Sequential mutation of a nanobody against a Bacteroides transmembrane protein

The target is a transmembrane protein from Bacteroides, shown here as a sequence that may be one domain of it.

Target sequence: MEVVNFIFCGIFITMYTAGWFFPKFRQYIKKNIWLDNLPGVLELIFLLNFSEYLFVEQWNWEYGEILSWVISILISLATYYWWDRLDRRTIKKHSKEI

Starting nanobody, with residues numbered sequentially along the chain: QVQLVESGGGVVQAGGSLRLSCAASGSIDDILIYAWYRQAPGNVRRLVAAIFRYTPVTNYEDSVRGRFTISRDNAENTVSLQMNSLKPEDTAIYYCNVYLEDYGGPGESDSWGQGTQVTVSS

A model of the two together, with the target as the first chain:
Amino acid sequence: MEVVNFIFCGIFITMYTAGWFFPKFRQYIKKNIWLDNLPGVLELIFLLNFSEYLFVEQWNWEYGEILSWVISILISLATYYWWDRLDRRTIKKHSKEI
Amino acid sequence: QVQLVESGGGVVQAGGSLRLSCAASGSIDDILIYAWYRQAPGNVRRLVAAIFRYTPVTNYEDSVRGRFTISRDNAENTVSLQMNSLKPEDTAIYYCNVYLEDYGGPGESDSWGQGTQVTVSS
Repeated sequence: MEVVNFIFCGIFITMYTAGWFFPKFRQYIKKNIWLDNLPGVLELIFLLNFSEYLFVEQWNWEYGEILSWVISILISLATYYWWDRLDRRTIKKHSKEI
Repeated sequence: QVQLVESGGGVVQAGGSLRLSCAASGSIDDILIYAWYRQAPGNVRRLVAAIFRYTPVTNYEDSVRGRFTISRDNAENTVSLQMNSLKPEDTAIYYCNVYLEDYGGPGESDSWGQGTQVTVSS
């Protein structure tokens, strides 16, 4: 596992965590299409490299590469869904009667 | 301060449609959520619909879900409310509102327009 993959992991975790706690930061990221996509791309790259390392190189599973892609995509989709649902949570919190 | 101007209200028959519009000006950079509220006589203001400035995520009052559609135009800093299948119960003064980021001085988190009357006759 290359050091750069752990750097990618640190970046996307930091961005998603900050977006979880700070709606202004999350909306700022979503304003810029490059920033909105950055943590998801880094997550997918990390997951592909890590799952391939684990399934193919360490465990030597038959069809390990296919499994690597499937698991990585599923996790990335789940993270994307979670990221989208944070906005729904925020809008309900701030949509109170005056 | 954000200045809000509502327009598009009026009198319409039951089952009809109206489109409300609200233009935002001033210190608009901090706007997080656009919202429409309504106030019937003798009642408190209640949420009708809300939408994020930069994503299409919305929230609707149950009584208007499927009949009303909130939208915004970020190039013109406007929010609109398309009201279809109007009922006499929808008669109220409709207010445009913006929610600013949690950071800000007192009174800047609740910017309101002057309101526009919507009257639905049977």

All structures and outcomes below are computed by a structure prediction model, and none has been tested by experiment.

Ile33Ala/Tyr54Ser changes one residue in CDR1 and one in CDR2 of the starting nanobody. Bottom line on Ile33Ala/Tyr54Ser: poorer predicted binding, so the starting nanobody remains the parent. Both mutations trim a large side chain to a small one, which may leave less surface to bury. The contacts cannot test this, because neither the parent nor the variant is placed on the target with confidence.

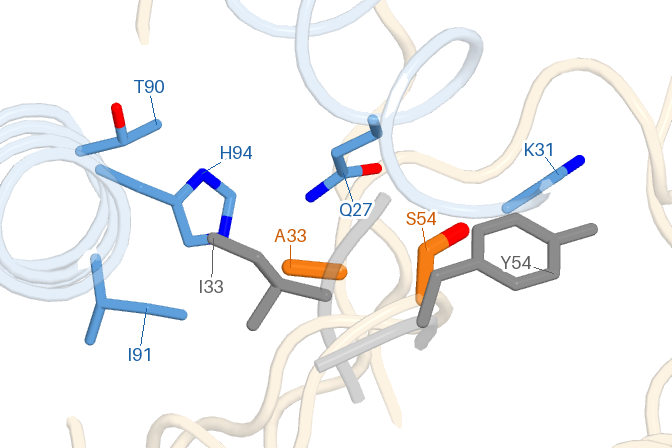
Close-up of Ile33Ala/Tyr54Ser, with the old side chains in gray, the new ones in orange and target residues Gln27, Lys31, Thr90, Ile91 and His94 in blue. These views use one predicted model apiece and draw its polar contacts as dashes; the text goes by what most predictions agree on, which may be fewer bonds.

Tyr54Asn replaces the same CDR2 tyrosine with a smaller, polar, uncharged side chain. The Tyr54Asn variant is predicted to bind the target worse, and the parent is kept. Asparagine gives up the aromatic ring without bringing a charge, which may be a poor exchange here. Again there is no reliable placement before or after the mutation, so the contacts do not explain the result.

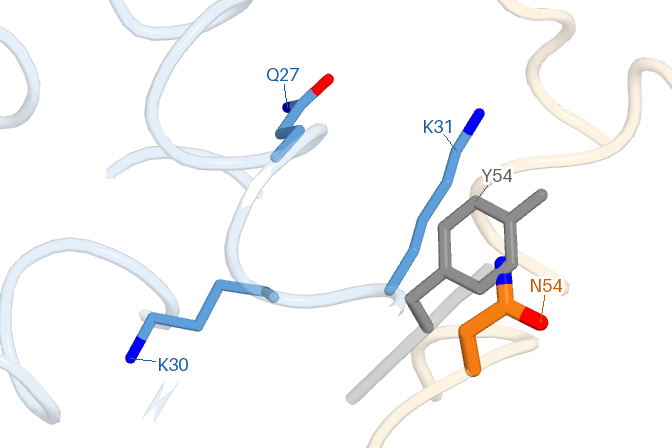
Close-up of Tyr54Asn, with target residues Gln27, Lys30 and Lys31.

Thr58Leu/Glu101Tyr pairs a CDR2 mutation with one in CDR3. Once this variant is considered, binding of the nanobody to the target is expected to decrease relative to the parent, which stays unchanged. Leucine makes position 58 more hydrophobic, while tyrosine removes the negative charge at position 101. Without a dependable pose for either design, the loss cannot be assigned to one mutation or traced to a contact.

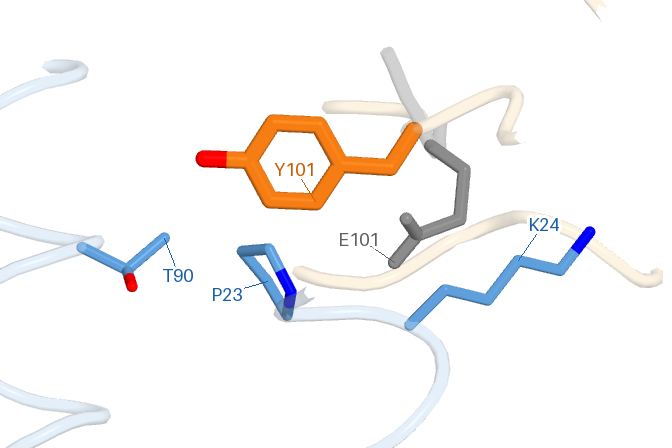
Close-up of Thr58Leu/Glu101Tyr, with target residues Pro23, Lys24 and Thr90.

Tyr54Asp returns to CDR2 and places an acid at position 54. Bottom line on Tyr54Asp: far better predicted binding, and the mutation is carried forward into a new parent. Tyr54 has no dependable contact to report, whereas Asp54 forms a salt bridge with target Lys24 and packs against target Lys31. The likely reason is charge: aspartate is negative and both lysines are positive. Asparagine, similar in size but neutral, is predicted to be worse than tyrosine at this same position.

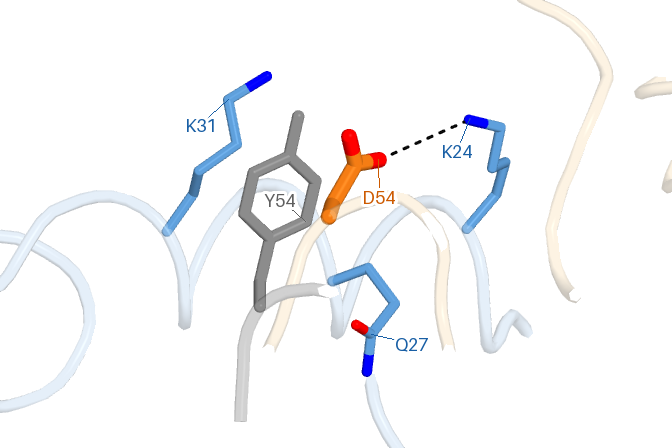
Close-up of Tyr54Asp, with target residues Lys24, Gln27 and Lys31.

Tyr99Arg/Tyr103Phe alters two CDR3 tyrosines. The Tyr99Arg/Tyr103Phe variant is predicted to bind the target better, and both mutations join the parent. Tyr99 packs on target His94; Arg99 keeps that packing and adds a hydrogen bond to His94 and a salt bridge with target Glu97. Tyr103 packs on target Lys24, a contact Phe103 does not hold steadily. Elsewhere, the binder's Asn97 gains a hydrogen bond to His94, while Asn59 loses one to target Ser95. Arginine's charge suits Glu97 and may account for part of the gain, but the two mutations are not separated here.

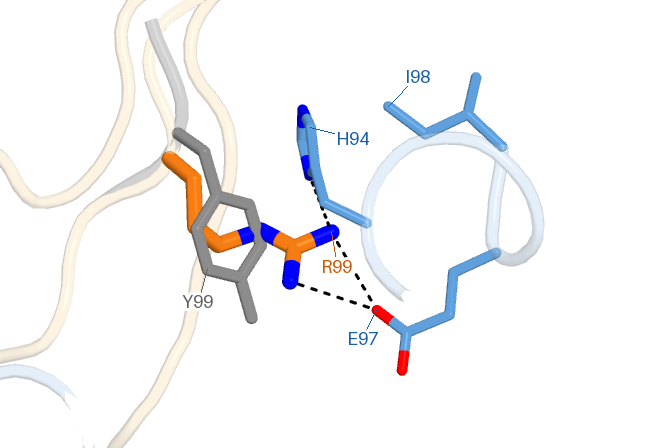
Close-up of the Tyr99Arg mutation, with target residues His94, Glu97 and Ile98.

Leu32Phe enlarges a hydrophobic side chain in CDR1. Once this variant is considered, binding to the target is expected to decrease relative to the parent, so Leu32 stays. Leu32 packs on target Pro23 and Lys24; Phe32 covers these and also reaches Thr90 and His94. Thr55 of the binder gains packing on target Lys30. Against this, the backbones of Asp29 and Ile31 lose their hydrogen bonds to Lys24, and Tyr37 no longer packs on target Ile98. The bulkier ring possibly fits only at the expense of these neighboring contacts.

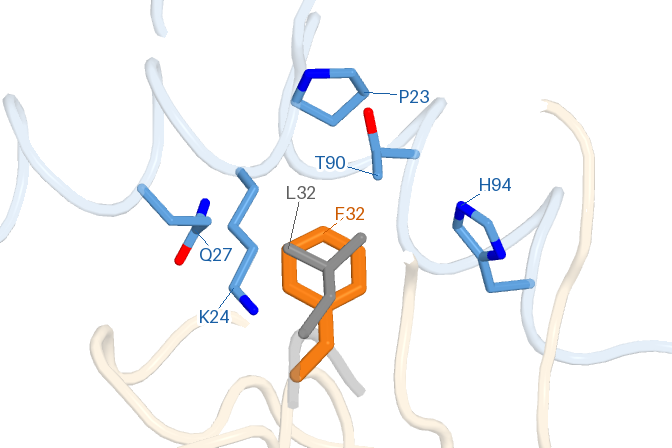
Close-up of Leu32Phe, with target residues Pro23, Lys24, Gln27, Thr90 and His94.

Asp29Lys reverses a charge in CDR1. Bottom line on Asp29Lys: poorer predicted binding, and the parent is retained. Before and after the mutation, the backbone of residue 29 hydrogen-bonds to target Lys24, so the listed contact does not explain the loss. A plausible cause is repulsion, since the new lysine brings a positive charge into the neighborhood of another.

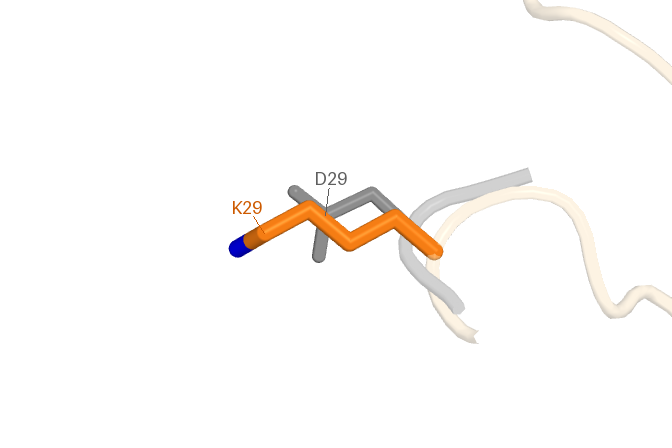
Close-up of Asp29Lys, with no target residue close enough to be drawn.

Leu32Asn puts a polar side chain at the CDR1 position that packs on target Pro23 and Lys24. The Leu32Asn variant is predicted to bind far worse, and Leu32 is kept. The model no longer finds a trustworthy placement, so no replacement contact can be described. Asparagine is a poor substitute for leucine in hydrophobic packing, which probably contributes to the loss.

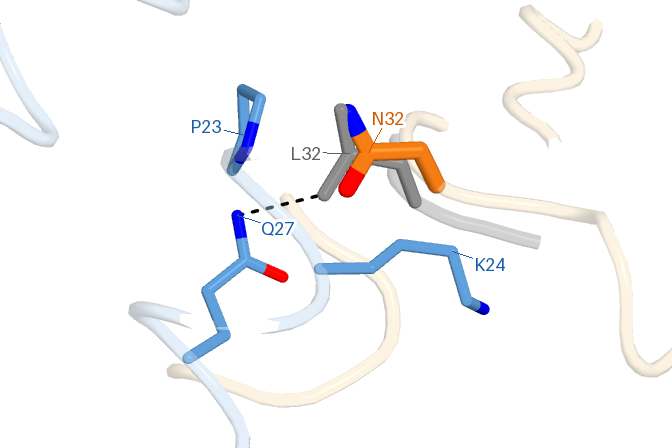
Close-up of Leu32Asn, with target residues Pro23, Lys24 and Gln27.

Arg99Pro replaces the CDR3 arginine now present in the parent. Once this variant is considered, binding to the target is expected to decrease relative to the parent, and Arg99 stays. Arg99 hydrogen-bonds to and packs on target His94 and pairs with target Glu97; Pro99 only grazes His94. Three other binder hydrogen bonds also disappear: Thr55 backbone to target Gln27, Asn97 to His94, and Glu101 to the backbone of target Lys24. Proline has no charge to offer Glu97, which likely explains some of the decline.

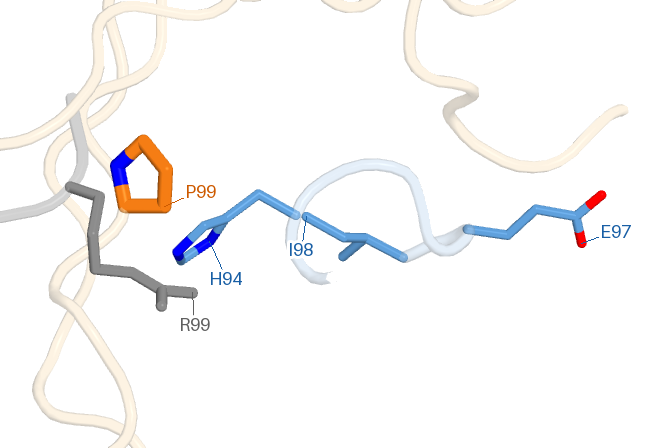
Close-up of Arg99Pro, with target residues His94, Glu97 and Ile98.

Leu32Phe/Glu108Gln combines the larger CDR1 side chain with a charge-removing mutation in CDR3. Bottom line on Leu32Phe/Glu108Gln: poorer predicted binding, with neither mutation adopted. Phe32 packs on target Pro23, Lys24, Gln27, Thr90 and His94, more residues than Leu32 touches. Glu108 sits near the like charge of target Glu97, and Gln108 relieves that while making no steady contact of its own. Tyr37 and Asn59 gain hydrogen bonds to target Ser95, the former to its backbone, and Thr55 packs on Lys30. However, Asp54 loses its salt bridge with Lys24, and the backbones of Asp29 and Thr55 lose hydrogen bonds to Lys24 and Gln27. As with Leu32Phe alone, wider aromatic packing appears not to offset the lost polar contacts.

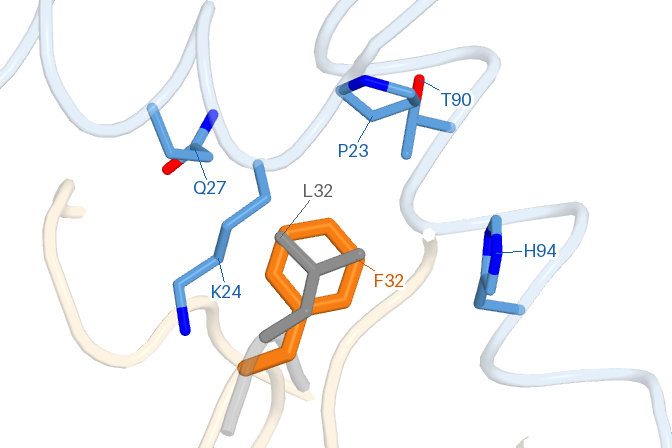
Close-up of the Leu32Phe mutation in the Leu32Phe/Glu108Gln variant, with target residues Pro23, Lys24, Gln27, Thr90 and His94.

Ile33His/Phe52Gln swaps two hydrophobic residues, in CDR1 and CDR2, for polar ones. The Ile33His/Phe52Gln variant is predicted to bind far worse, and the parent stands. In the parent, Ile33 packs on target Ile91 and His94, while Phe52 packs on Gln27, Asp87, Thr90 and Ile91. The variant has no pose firm enough to read contacts from. Polar side chains are less suited to packing against Ile91, a probable factor, although the share of each mutation is unknown.

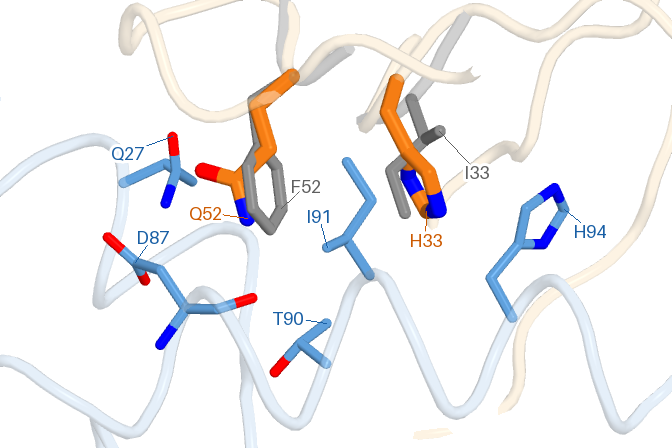
Close-up of Ile33His/Phe52Gln, with the variant laid onto the earlier design's pose and target residues Gln27, Asp87, Thr90, Ile91 and His94.

Asn97Phe places an aromatic ring at a CDR3 position where the parent's asparagine hydrogen-bonds to target His94. Once this variant is considered, binding to the target is expected to fall far below that of the parent, which is unchanged. The new side chain has no confidently modelled contacts. Phenylalanine is much larger than asparagine, and its bulk may not be tolerated at this point.

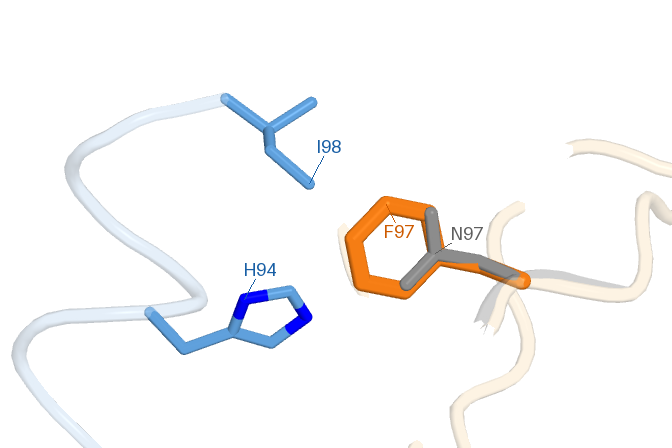
Close-up of Asn97Phe, with the variant laid onto the earlier design's pose and target residues His94 and Ile98.

Asp54Leu/Asn97His changes both the CDR2 acid and the CDR3 asparagine. Bottom line on Asp54Leu/Asn97His: predicted binding about the same, and the parent is not replaced. Leu54 gives up the salt bridge with target Lys24 and the packing on Lys31, and packs instead on target Gln27 and Tyr28. His97 makes no steady contact in place of the hydrogen bond to His94. Elsewhere, the binder's Asp30 forms a salt bridge with Lys24 and Thr55 packs on Lys30. Arg53 moves out of reach of the like-charged Lys24, while the Ile31 backbone and Glu101 lose hydrogen bonds to Lys24. An acid still pairs with Lys24, which may help the variant hold level.

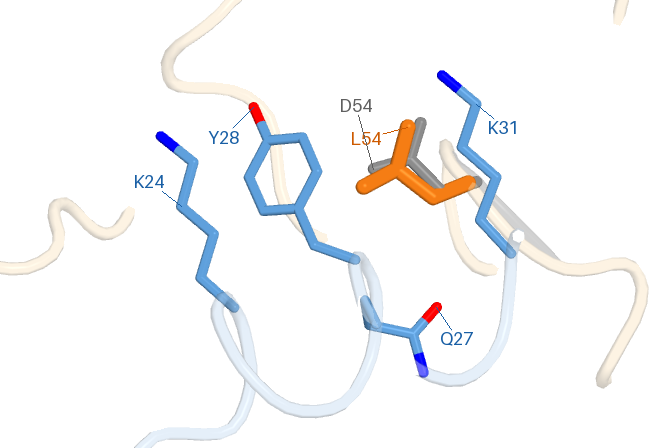
Close-up of the Asp54Leu mutation, with target residues Lys24, Gln27, Tyr28 and Lys31.

Asp29Gly removes the CDR1 side chain that Asp29Lys makes positive. The Asp29Gly variant shows no predicted gain or loss to speak of, and Asp29 remains in the parent. The backbone hydrogen bond to target Lys24 persists. It seems that the acidic side chain matters little here, provided no positive charge takes its place.

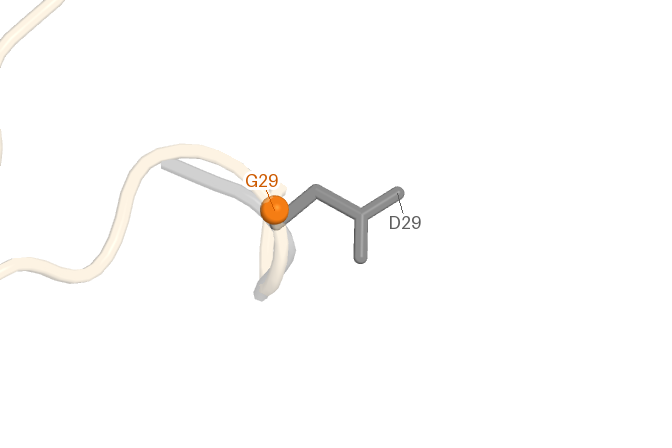
Close-up of Asp29Gly, with no target residue close enough to be drawn.

Asp54Ser tests the CDR2 acid on its own. Once this variant is considered, binding to the target is expected to decrease greatly relative to the parent, and Asp54 is retained. The parent's salt bridge with target Lys24 and packing on Lys31 have no reliable counterpart in the variant, whose pose is uncertain. Serine is small and neutral, so it can neither pair with a lysine nor offer the hydrophobic surface of leucine.

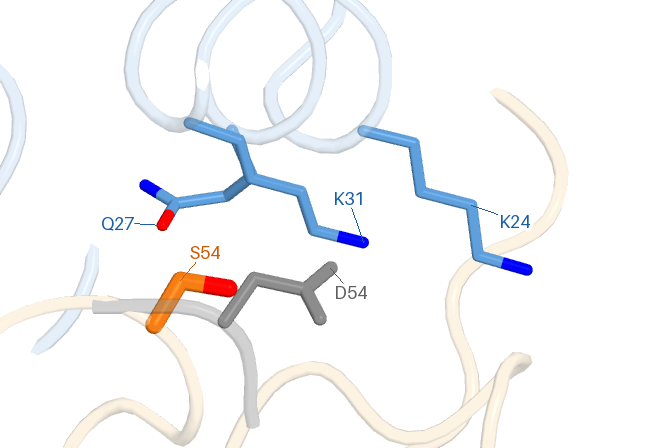
Close-up of Asp54Ser, with target residues Lys24, Gln27 and Lys31.

Ile31Gln/Leu32Pro alters two adjacent CDR1 residues. Bottom line on Ile31Gln/Leu32Pro: far poorer predicted binding, with both original residues kept. In the parent, the Ile31 backbone hydrogen-bonds to target Lys24, and Leu32 packs on Pro23 and Lys24. The variant's placement is too uncertain to show what replaces them. Proline stiffens the chain and is smaller than leucine, which may disturb the loop, but the effects of the two mutations cannot be told apart.

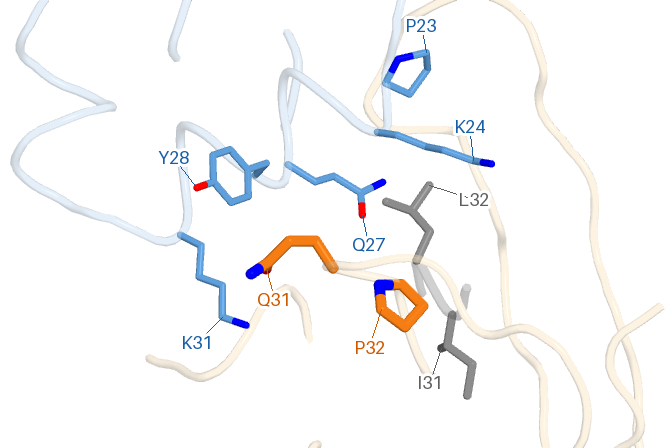
Close-up of Ile31Gln/Leu32Pro, with target residues Pro23, Lys24, Gln27, Tyr28 and Lys31.

Ile31Pro introduces proline one position earlier in CDR1. The Ile31Pro variant is predicted to bind the target worse, and the parent persists. Pro31 has only marginal contact with target Lys24 in place of the backbone hydrogen bond. The Asp30 backbone gains such a bond while that of Asp29 loses one, and Ile33 no longer packs on target Ile91. Thr55 gains a hydrogen bond to target Asp87, and Arg53 no longer sits near Lys24. Proline's rigidity plausibly shifts the loop away from its better arrangement.

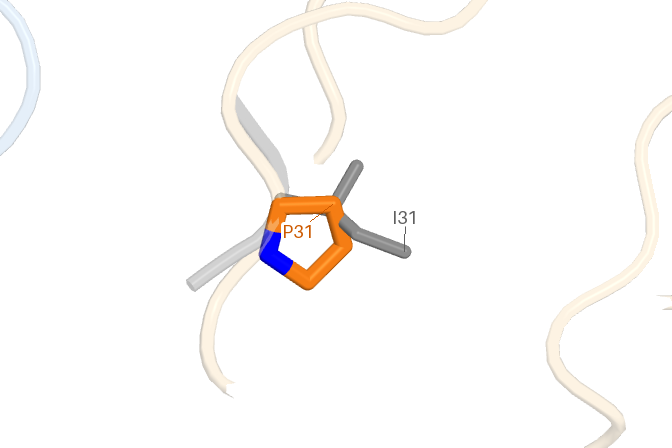
Close-up of Ile31Pro, with no target residue close enough to be drawn.

Val57Arg/Thr58Trp enlarges two neighboring CDR2 side chains. Once this variant is considered, binding to the target is expected to decrease relative to the parent, so neither mutation is retained. Val57 packs on target Asp87 and Arg88; Arg57 keeps the Asp87 contact and forms a salt bridge with target Asp84. Thr58 lightly touches Arg88 and Ile91, and Trp58 makes only slight contact with Ile91. Thr55 gains packing on Lys30 but loses its backbone hydrogen bond to Gln27. Bringing a positive charge near Arg88 may offset the new salt bridge, though the paired mutations leave this unresolved.

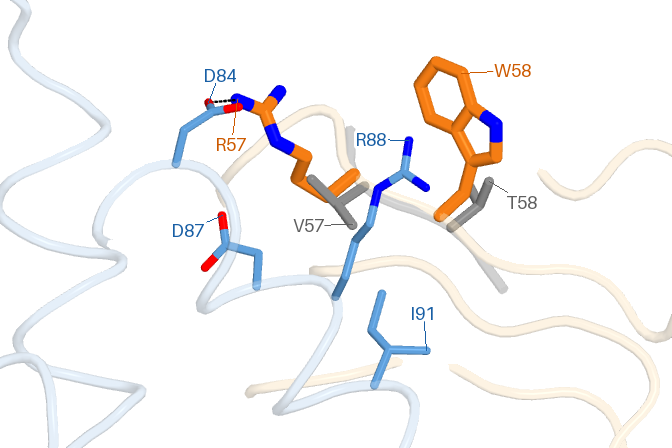
Close-up of Val57Arg/Thr58Trp, with target residues Asp84, Asp87, Arg88 and Ile91.

Gly104Ile adds a hydrophobic side chain in CDR3, where the parent's glycine has no steady target contact. Bottom line on Gly104Ile: improved predicted binding, and the mutation is carried forward. Ile104 packs on target Phe22 and Phe25. Phe103 also packs on Lys24 and forms a backbone-to-backbone hydrogen bond with Phe25, while the Thr58 backbone hydrogen-bonds to Arg88. Glu101 loses its contacts with Lys24, and Glu108 no longer lies close to Glu97. The match between a hydrophobic side chain and two phenylalanines is the most likely source of the gain.

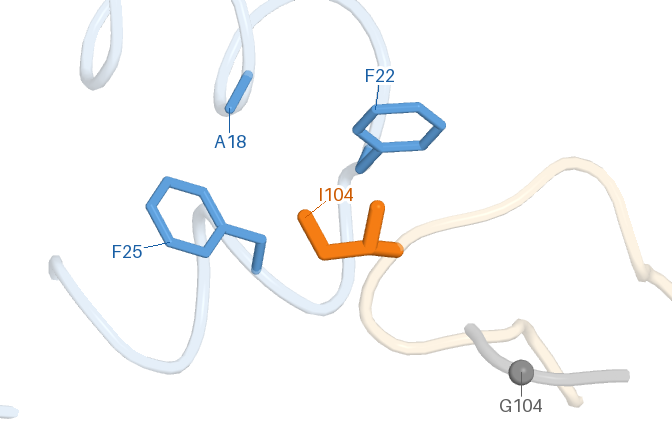
Close-up of Gly104Ile, with the parent binder laid onto the variant's pose and target residues Ala18, Phe22 and Phe25.

The best design overall is this last variant, which carries Tyr54Asp, Tyr99Arg, Tyr103Phe and Gly104Ile. It is predicted to bind far better than the starting nanobody, with moderate confidence in its modelled interface.

Final nanobody sequence: QVQLVESGGGVVQAGGSLRLSCAASGSIDDILIYAWYRQAPGNVRRLVAAIFRDTPVTNYEDSVRGRFTISRDNAENTVSLQMNSLKPEDTAIYYCNVRLEDFIGPGESDSWGQGTQVTVSS

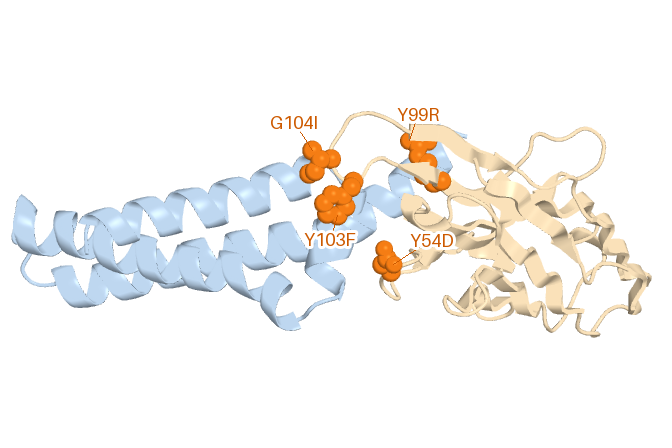
The whole final complex, with the target in pale blue, the binder in pale orange and the side chains that differ from the start as orange spheres.

Taken together, the predictions favor a binder that matches a mixed surface of charged and hydrophobic patches on this target. Near target Lys24 and Lys31, binder position 54 favors an acid: aspartate is far better than tyrosine, and serine is far worse than aspartate. Leucine holds level only alongside Asn97His, so an acid is not shown to be the sole option. Near target His94 and Glu97, position 99 favors arginine over proline; its advantage over tyrosine is less certain because Tyr103Phe comes with it.

The hydrophobic contacts call for closer fitting. Position 32 favors leucine against Pro23 and Lys24, with phenylalanine worse and asparagine far worse. Ile33 and Phe52 pack around Ile91, and losing both to polar residues is predicted to be very costly, although neither is tested alone. Position 104 favors isoleucine over glycine, beside Phe22 and Phe25.

The predictions also advise against a positive charge at position 29, proline at position 31 and phenylalanine at position 97. Larger side chains at positions 57 and 58 together are unfavorable as well. More contacts do not guarantee a better design: Phe32 reaches more of the target than Leu32 and still ranks lower, so a new side chain is best judged along with the neighboring contacts it disturbs.